# Side-chain choices in a minibinder for indole-3-glycerol phosphate synthase

One loop phenylalanine stands out on the target, indole-3-glycerol phosphate synthase: the first helix, first strand and last residue of the starting 88-residue minibinder all meet on it. Every structure and binding effect described here is computed, and none is measured.

Target sequence: MGTILDKIVNQKKKEVAALYETYTPVKEKRKTRSLVKALEQFTVIAEVKRASPSKGDINLHVDVRKQVKTYEECGAGAVSVLTDGQFFKGSFYDLQTAREESSIPLLCKDFIIDKIQIDRAYEAGADIILLIVAALTKEKLKELYSYVLEKGLEAIVEVHDEQELEIAIQLNPHVIGINNRNLKTFEVDLSQTEKLGKRLNEEKLLWISESGIHSKEDIIRVKRAGAKGVLVGEALMTSSSIHTFFEDCKVNI

Starting binder sequence: DLNDEVWEAVEEYAEENIEDLSDDFTLYQFYEEYEEDGEDYAEIYAMIVDGKNIYVEEFEYNLDEDEIEELEISEEQKKEFKEAVALL

Predicted complex (target, then binder):
Amino acid sequence: MGTILDKIVNQKKKEVAALYETYTPVKEKRKTRSLVKALEQFTVIAEVKRASPSKGDINLHVDVRKQVKTYEECGAGAVSVLTDGQFFKGSFYDLQTAREESSIPLLCKDFIIDKIQIDRAYEAGADIILLIVAALTKEKLKELYSYVLEKGLEAIVEVHDEQELEIAIQLNPHVIGINNRNLKTFEVDLSQTEKLGKRLNEEKLLWISESGIHSKEDIIRVKRAGAKGVLVGEALMTSSSIHTFFEDCKVNI
Amino acid sequence: DLNDEVWEAVEEYAEENIEDLSDDFTLYQFYEEYEEDGEDYAEIYAMIVDGKNIYVEEFEYNLDEDEIEELEISEEQKKEFKEAVALL
């Protein structure tokens, strides 16, 4: 029996196999929007959250539309949408809804292990594909990154440690995402941004900080480390915290 | 929808069995379906986050009887599931 990550990946392989049976990628080109261009200014990638299901009575389509509209109005440079239904209660319908409500780039946040998932994300309106180094062999990562480029999309190549970072650097990717959440404890440690960011600054690569950025002090810390943006969800729980967070992001260092 | 049914079963269990659980907790889960003695089951890993409180549980859900049972999860399995959630 493998790890729980192995189980999740194996289930994703079943999803992929089903897609090959039922899905025909469309070859028609679609206009895409650029995260790299957005990162010319400090960028917030705001993640769509589904409300806690403890009450179980939320109009999900209305909630997604409201969140996306609010994020763009507050100055988000991109929106992140979870599309893994089984693990995160995400959906491609949410991605399509975000496409309808937004003129800024969309990230498909999922466990991408196969080209056909990139095709589906592209057709649903994604501009940016998440590629997780920890979930892929080096060979598969390179294959998928090349395919993202072929489709005219961009990728965030996500890393959690120095070993993963060195693998990511070899791709010379558009954007590297430093995930501050500890894989074993789930705890957030912003020193990861500082440690790994130093290495990326030497390479002159664009990079963002992910997870655990809440306060103005956190924002200052990641900006000083050289991050060109942040990916956040937890900090955007309420209307007032959304406004405060985006105001705090205007801080000059 | 099967995914919605599994989510509702775990949420209901959490609300009934975790003391002082807030209204705005977050649930992460992963499940695998299997069949045993002619009945359909889901083995579920769930992580419930409520502020700084993190609960990691494993369940067996009988889809035919609509019955959920908490299983004993090892400390190693808890770490593995936290690791998977942390990837995103």

Each step makes one or more mutations in the best design so far and is compared with that design.

1. Where does E8→Y + L88→M belong: stronger binder, weaker binder or no change? It is predicted to be a stronger binder. In the binder's first helix, E8 has no lasting contact, whereas tyrosine rests against target P53 and S54. At the binder's tail, methionine keeps leucine's contacts with target F88, K109, F111 and I132, reaches D110 and L130, and adds a backbone hydrogen bond to N179. Binder W7 also shifts from target F88 toward R50, A51 and S52. A ring against proline and a flexible chain in a largely nonpolar pocket could both help, so neither gets sole credit. Both mutations are carried forward.

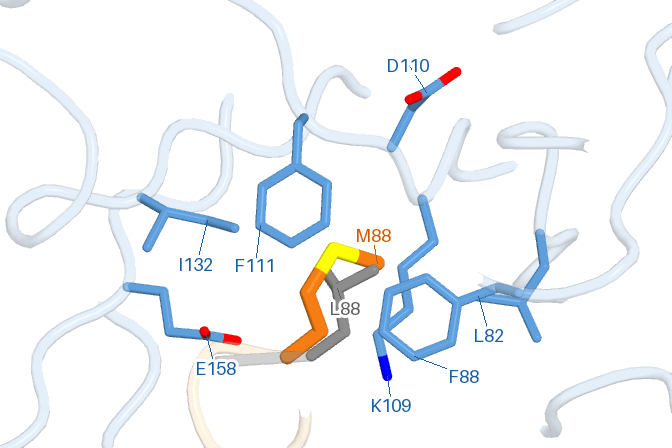
L88→M is shown with the old side chain in gray, the new one in orange, and target residues including F88, K109, F111 and I132 in blue. The close-ups each come from a single predicted structure, whose polar contacts are dashed; the discussion ignores those that don't recur across predictions.

2. Is Y8→F likely to reinforce the interaction with the target? No, the prediction leaves it about as it is. Phenylalanine covers target P53 and S54 as tyrosine does, although binder M88 loses touch with target L130. This suggests that the hydroxyl contributes little here. The design keeps Y8.

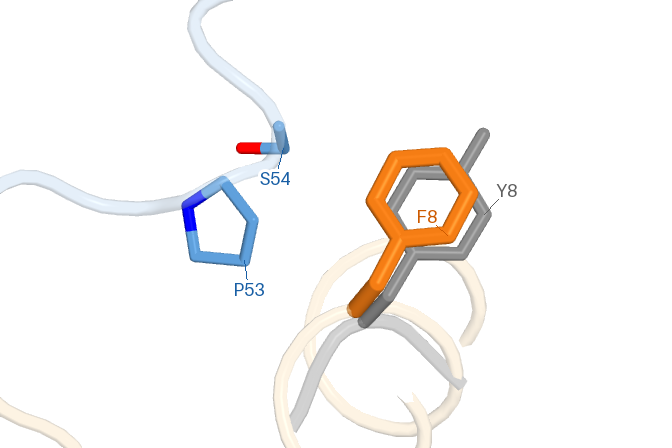
Y8→F is shown beside target P53 and S54.

3. Is L87→Y deleterious to binding? Yes, it is predicted to be deleterious. At the end of the binder's second helix, leucine nestles against target L5, F111 and L183, with its backbone hydrogen-bonded to H160. Tyrosine keeps that packing and extends it to target I132, A134 and H160, but the hydrogen bond disappears. The larger ring may nudge the backbone out of place, so touching more of the target need not mean fitting it better. Binder L87 stays.

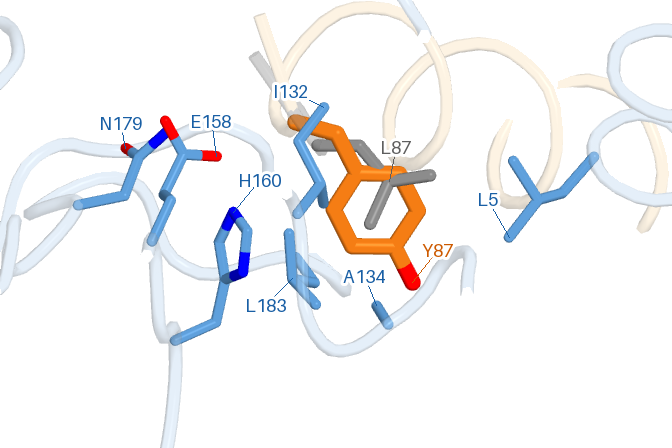
L87→Y is shown among target L5, I132, A134, H160 and L183.

4. What does F25→I + L87→F do to affinity for the target? It reduces the predicted affinity. Binder loop position 25 goes from no stable contact to grazing target K55. Phenylalanine at binder position 87 keeps target L5 and reaches I132 and A134, but gives up F111, L183 and the hydrogen bond to H160. Both rings tried here lose that bond, which hints at a poor fit, though the loop mutation may share the blame. Neither is kept.

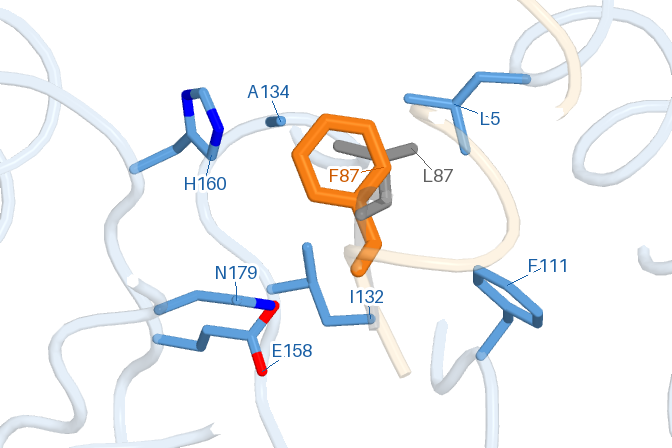
L87→F is shown with target L5, F111, I132, A134 and H160.

5. Does Q29→L + F30→L reduce the binder's affinity? Yes, modelled affinity decreases. Both positions lie in the binder's first strand. Position 29 trades packing against target K89 for a backbone hydrogen bond with F87. At position 30, leucine still meets target K7, I8 and F87 but falls short of Q11. Binder D4 also loses its salt bridge to target R50. Either mutation could be responsible, and both are dropped.

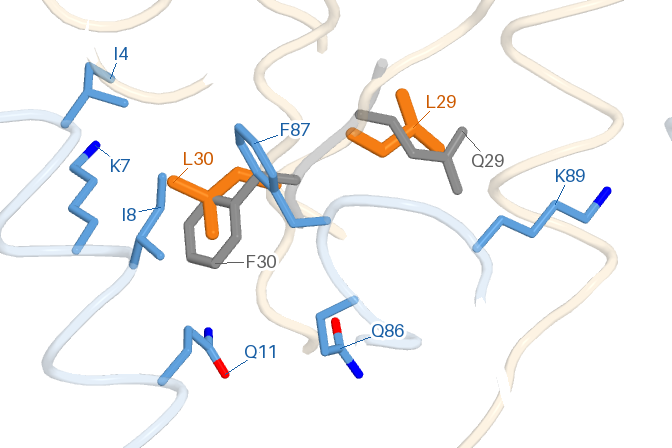
Q29→L + F30→L is shown near target K7, I8, Q11, F87 and K89.

6. Does F30→Y make a stronger binder, a weaker binder or no difference? It makes a weaker binder in the prediction. Phenylalanine lies against target K7, I8, Q11 and F87, while tyrosine holds only K7 and F87. A hydroxyl is costly to bury without a partner and may push the ring away from the target's helix. Together with the leucine variant, this suggests that the site prefers a full-sized, wholly nonpolar ring. Binder F30 remains.

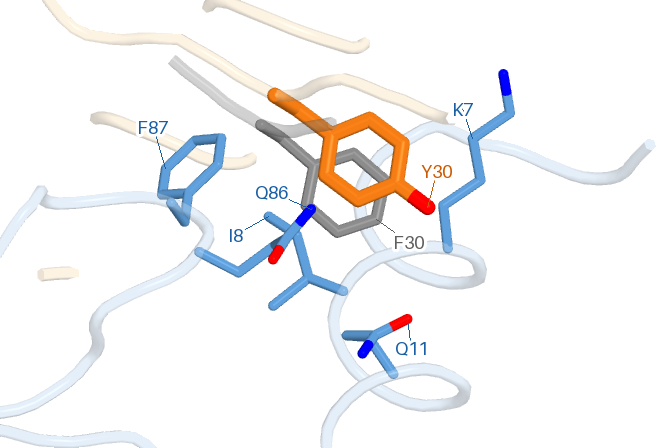
F30→Y is shown against target K7, I8, Q11, Q86 and F87.

7. Is the interaction likely to be reinforced by Q29→M? No, it is expected to be undermined. Like leucine, methionine gains a backbone hydrogen bond with target F87 and loses glutamine's packing against K89. Binder L2 picks up contacts with target G85 and K89, while binder N3 loses its hydrogen bond to G85. Both nonpolar replacements behave alike, so a polar amide may be the better neighbor for this lysine. Binder Q29 is retained.

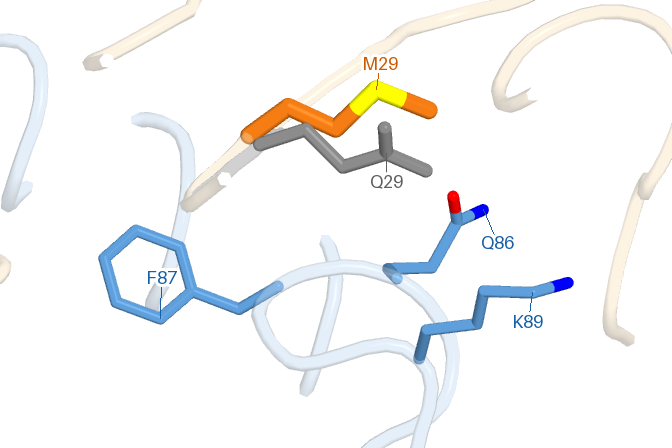
Q29→M is shown next to target Q86, F87 and K89.

8. Is E11→D deleterious to binding of the target? Yes, the computed effect is deleterious. From the binder's first helix, glutamate hydrogen-bonds to target S52 and S54, whereas aspartate only brushes S52. Binder L27 and Q29 also lose their hold on target K89. The charge is unchanged, so the likely cause is reach: aspartate is one methylene shorter. The design keeps E11.

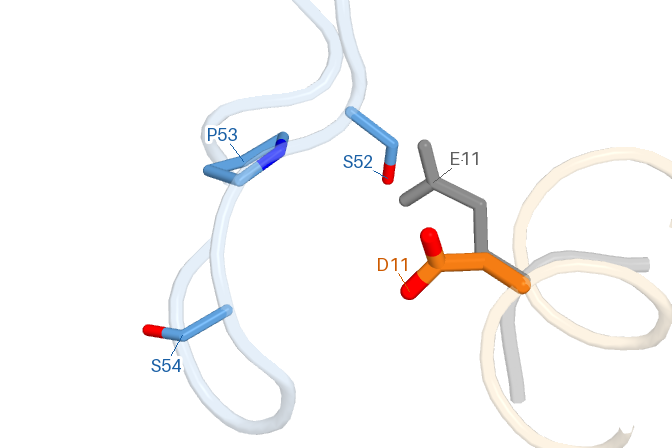
E11→D is shown facing target S52, P53 and S54.

9. What effect does W7→Y have on affinity? It lowers the computed affinity. Tryptophan in the binder's first helix spreads across target R50, A51, S52, P53 and K89, bridging two loops. Tyrosine keeps P53 and K89 and hydrogen-bonds to S52, but leaves R50 and A51. The new bond apparently cannot replace the broad face of the indole, and binder W7 stays.

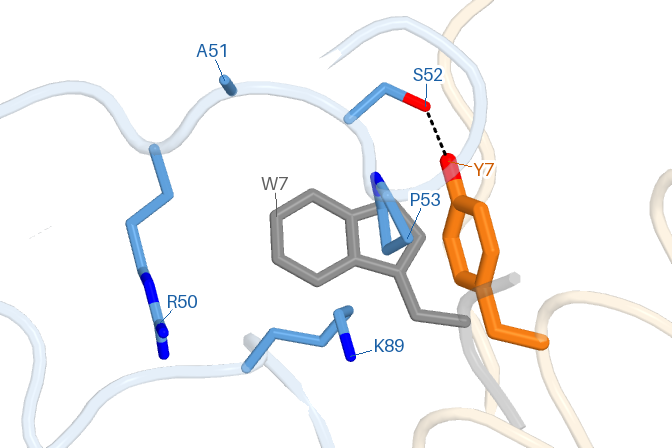
W7→Y is shown with target R50, A51, S52, P53 and K89.

10. Does Y28→K + A86→S reduce affinity for the target? Yes, predicted affinity falls. In the binder's first strand, tyrosine touches target F88 and F186, but lysine touches only F88. In the second helix, serine keeps alanine's contacts with target H160, R181 and L183 and adds a backbone hydrogen bond to N179, yet it too loses F186. Binder K82 moves against that ring, perhaps a poor substitute for its former nonpolar cover. The two effects cannot be separated, and neither mutation is kept.

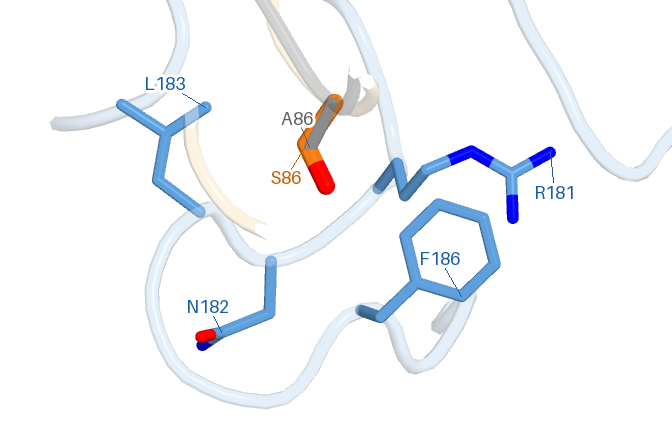
A86→S is shown beside target R181, N182, L183 and F186.

11. Which describes K82→R: stronger binder, weaker binder or no change? Essentially no change is predicted. From the binder's second helix, lysine skims target L183 and F186, and arginine just as lightly skims K184, T185 and F186. Binder M88 loses its backbone hydrogen bond to target K109 at no evident cost. One long, positive side chain seems as good as the other at this fringe position, and K82 remains.

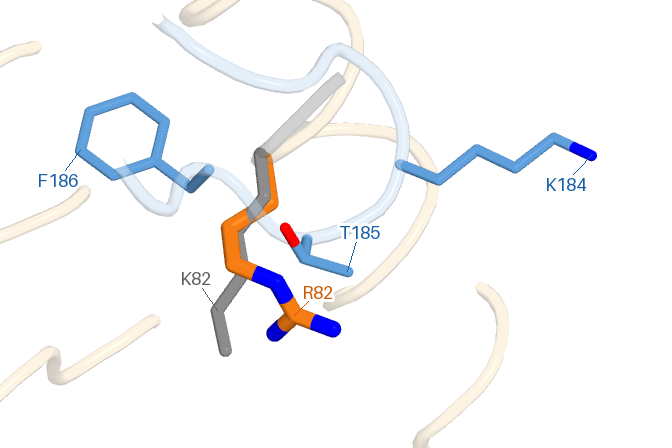
K82→R is shown near target K184, T185 and F186.

12. Is M88→F likely to reinforce the interaction? No, modelled binding stays about the same. The new ring at the binder's tail retains target F88, D110, F111 and I132, but loses packing with K109 and L130 and the backbone hydrogen bonds to K109 and N179. Its nonpolar bulk may compensate, though the contacts alone do not explain the tie. Binder M88 stays.

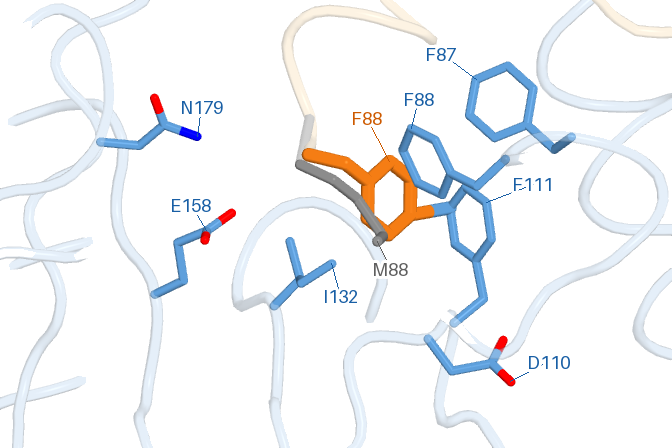
M88→F is shown among target F88, D110, F111, I132 and N179.

13. Is E32→I deleterious to binding? No, it is predicted to be highly advantageous. Glutamate in the binder's first strand lies against target K7 and forms a salt bridge with it. Isoleucine gives up the bridge but packs against both K7 and Q11. Nearby, binder F30 gains contact with target Q86, and binder Y31 pairs backbone to backbone with that same residue. Binder N3 also gains a hydrogen bond to the backbone of target K89. Exposed salt bridges are often worth little, and a β-branched side chain may steady the strand while covering the lysine's hydrocarbon stem. This becomes the best design so far.

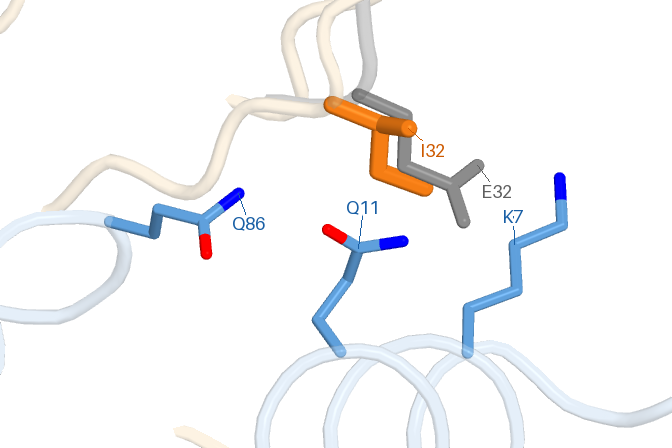
E32→I is shown alongside target K7, Q11 and Q86.

14. What does E11→Y + F30→A do to affinity? It sharply reduces the predicted affinity. Tyrosine replaces glutamate's hydrogen bonds to target S52 and S54 with bonds to the backbone of S54 and G56, and leans on I58. Alanine keeps only target F87, abandoning K7, I8, Q11 and Q86. Removing the ring probably leaves a gap, but both positions are sensitive in earlier steps, so either could contribute. Both mutations are discarded.

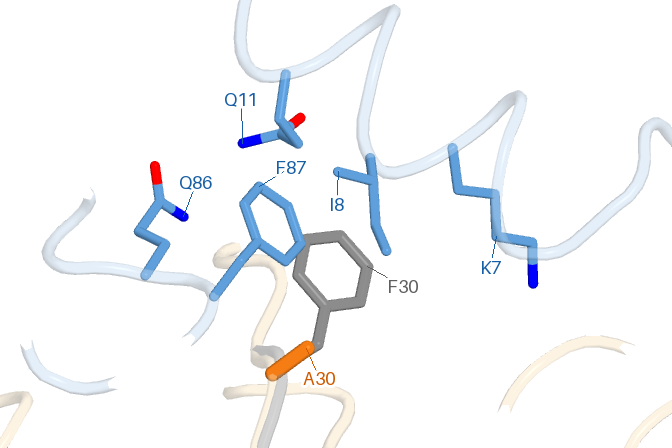
F30→A is shown with target K7, I8, Q11, Q86 and F87.

15. Does E80→K + K82→R reduce the binder's affinity? Yes, computed affinity drops steeply. In the binder's second helix, E80 sits against target T3 and I4 and hydrogen-bonds to the I4 backbone, whereas lysine hardly reaches I4. Arginine at binder position 82 turns a glancing contact with target F186 into packing. Because K82→R alone is neutral in step 11, albeit in an earlier design, E80→K is the likelier cause. Target I4 begins a helix, where free backbone NH groups generally favor a carboxylate over a positive charge. Neither mutation is carried forward.

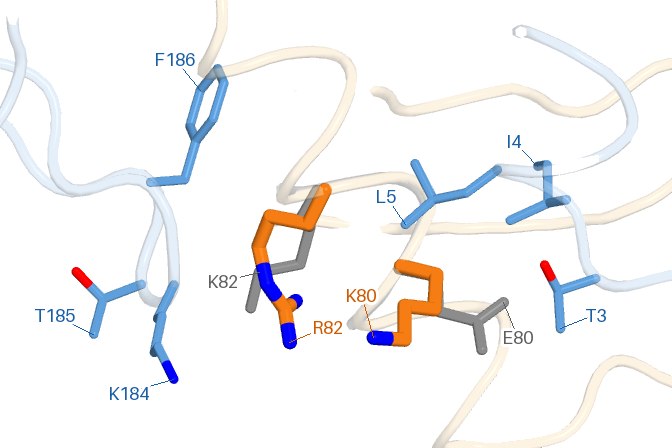
E80→K + K82→R is shown near target T3, I4, K184, T185 and F186.

16. Where does E43→R + Y45→E belong: stronger binder, weaker binder or no change? It is predicted to be a much weaker binder. In the binder's second strand, E43 forms a salt bridge with target K7, while Y45 hydrogen-bonds to that lysine and covers target I4. After mutation, arginine finds no lasting partner, the new glutamate pairs with target K89, and the binder shifts on the target. The original pair probably helps anchor it to the helix bearing K7, though their separate roles are unresolved. Both mutations are dropped.

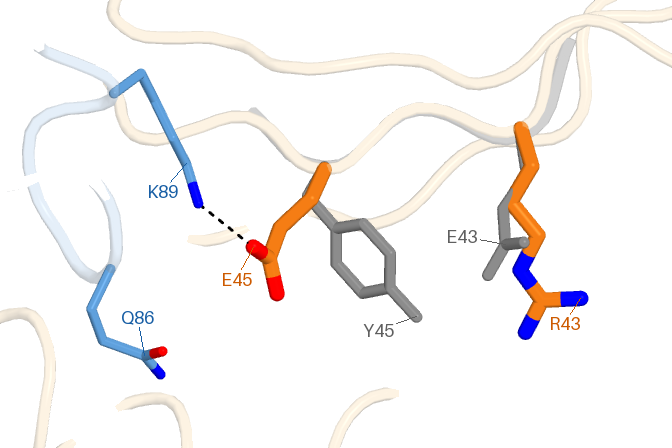
E43→R + Y45→E is shown with target Q86 and K89, with the old binder overlaid on the new pose.

The best design overall comes from step 13. It carries E8→Y + E32→I + L88→M, has a confidently modelled interface, and is predicted to bind far better than the start.

Final binder sequence: DLNDEVWYAVEEYAEENIEDLSDDFTLYQFYIEYEEDGEDYAEIYAMIVDGKNIYVEEFEYNLDEDEIEELEISEEQKKEFKEAVALM

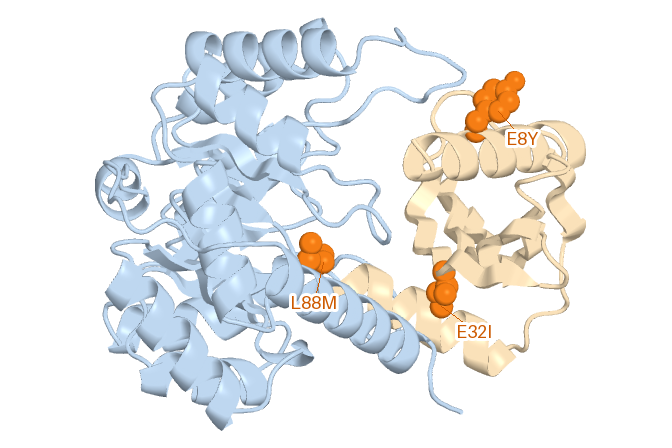
The whole final complex is shown with the target in pale blue, the binder in pale orange, and the side chains that differ from the start as orange spheres.

What does this target want from a binder? Along the target helix bearing I4, K7, I8 and Q11, the predictions favor nonpolar packing from binder F30 and I32, with hydrogen bonds or charge pairing from E43, Y45 and E80. At the target loop from R50 to S54, they favor a broad tryptophan at binder position 7, either tyrosine or phenylalanine at 8, and the full reach of glutamate at 11. Beside target K89, they prefer binder Q29 to a nonpolar substitute.

Around target F111, I132 and L183, the predictions favor leucine at binder position 87 and a large nonpolar residue, methionine or phenylalanine, at 88, with binder Y28 and A86 covering target F186. They argue against aromatic rings at binder position 87, a hydroxyl or a smaller side chain at 30, and smaller side chains at 7 or 11. On the less direct evidence of paired mutations, they also disfavor uncovering target F186 or reversing the binder's negative charges near target I4 and K7.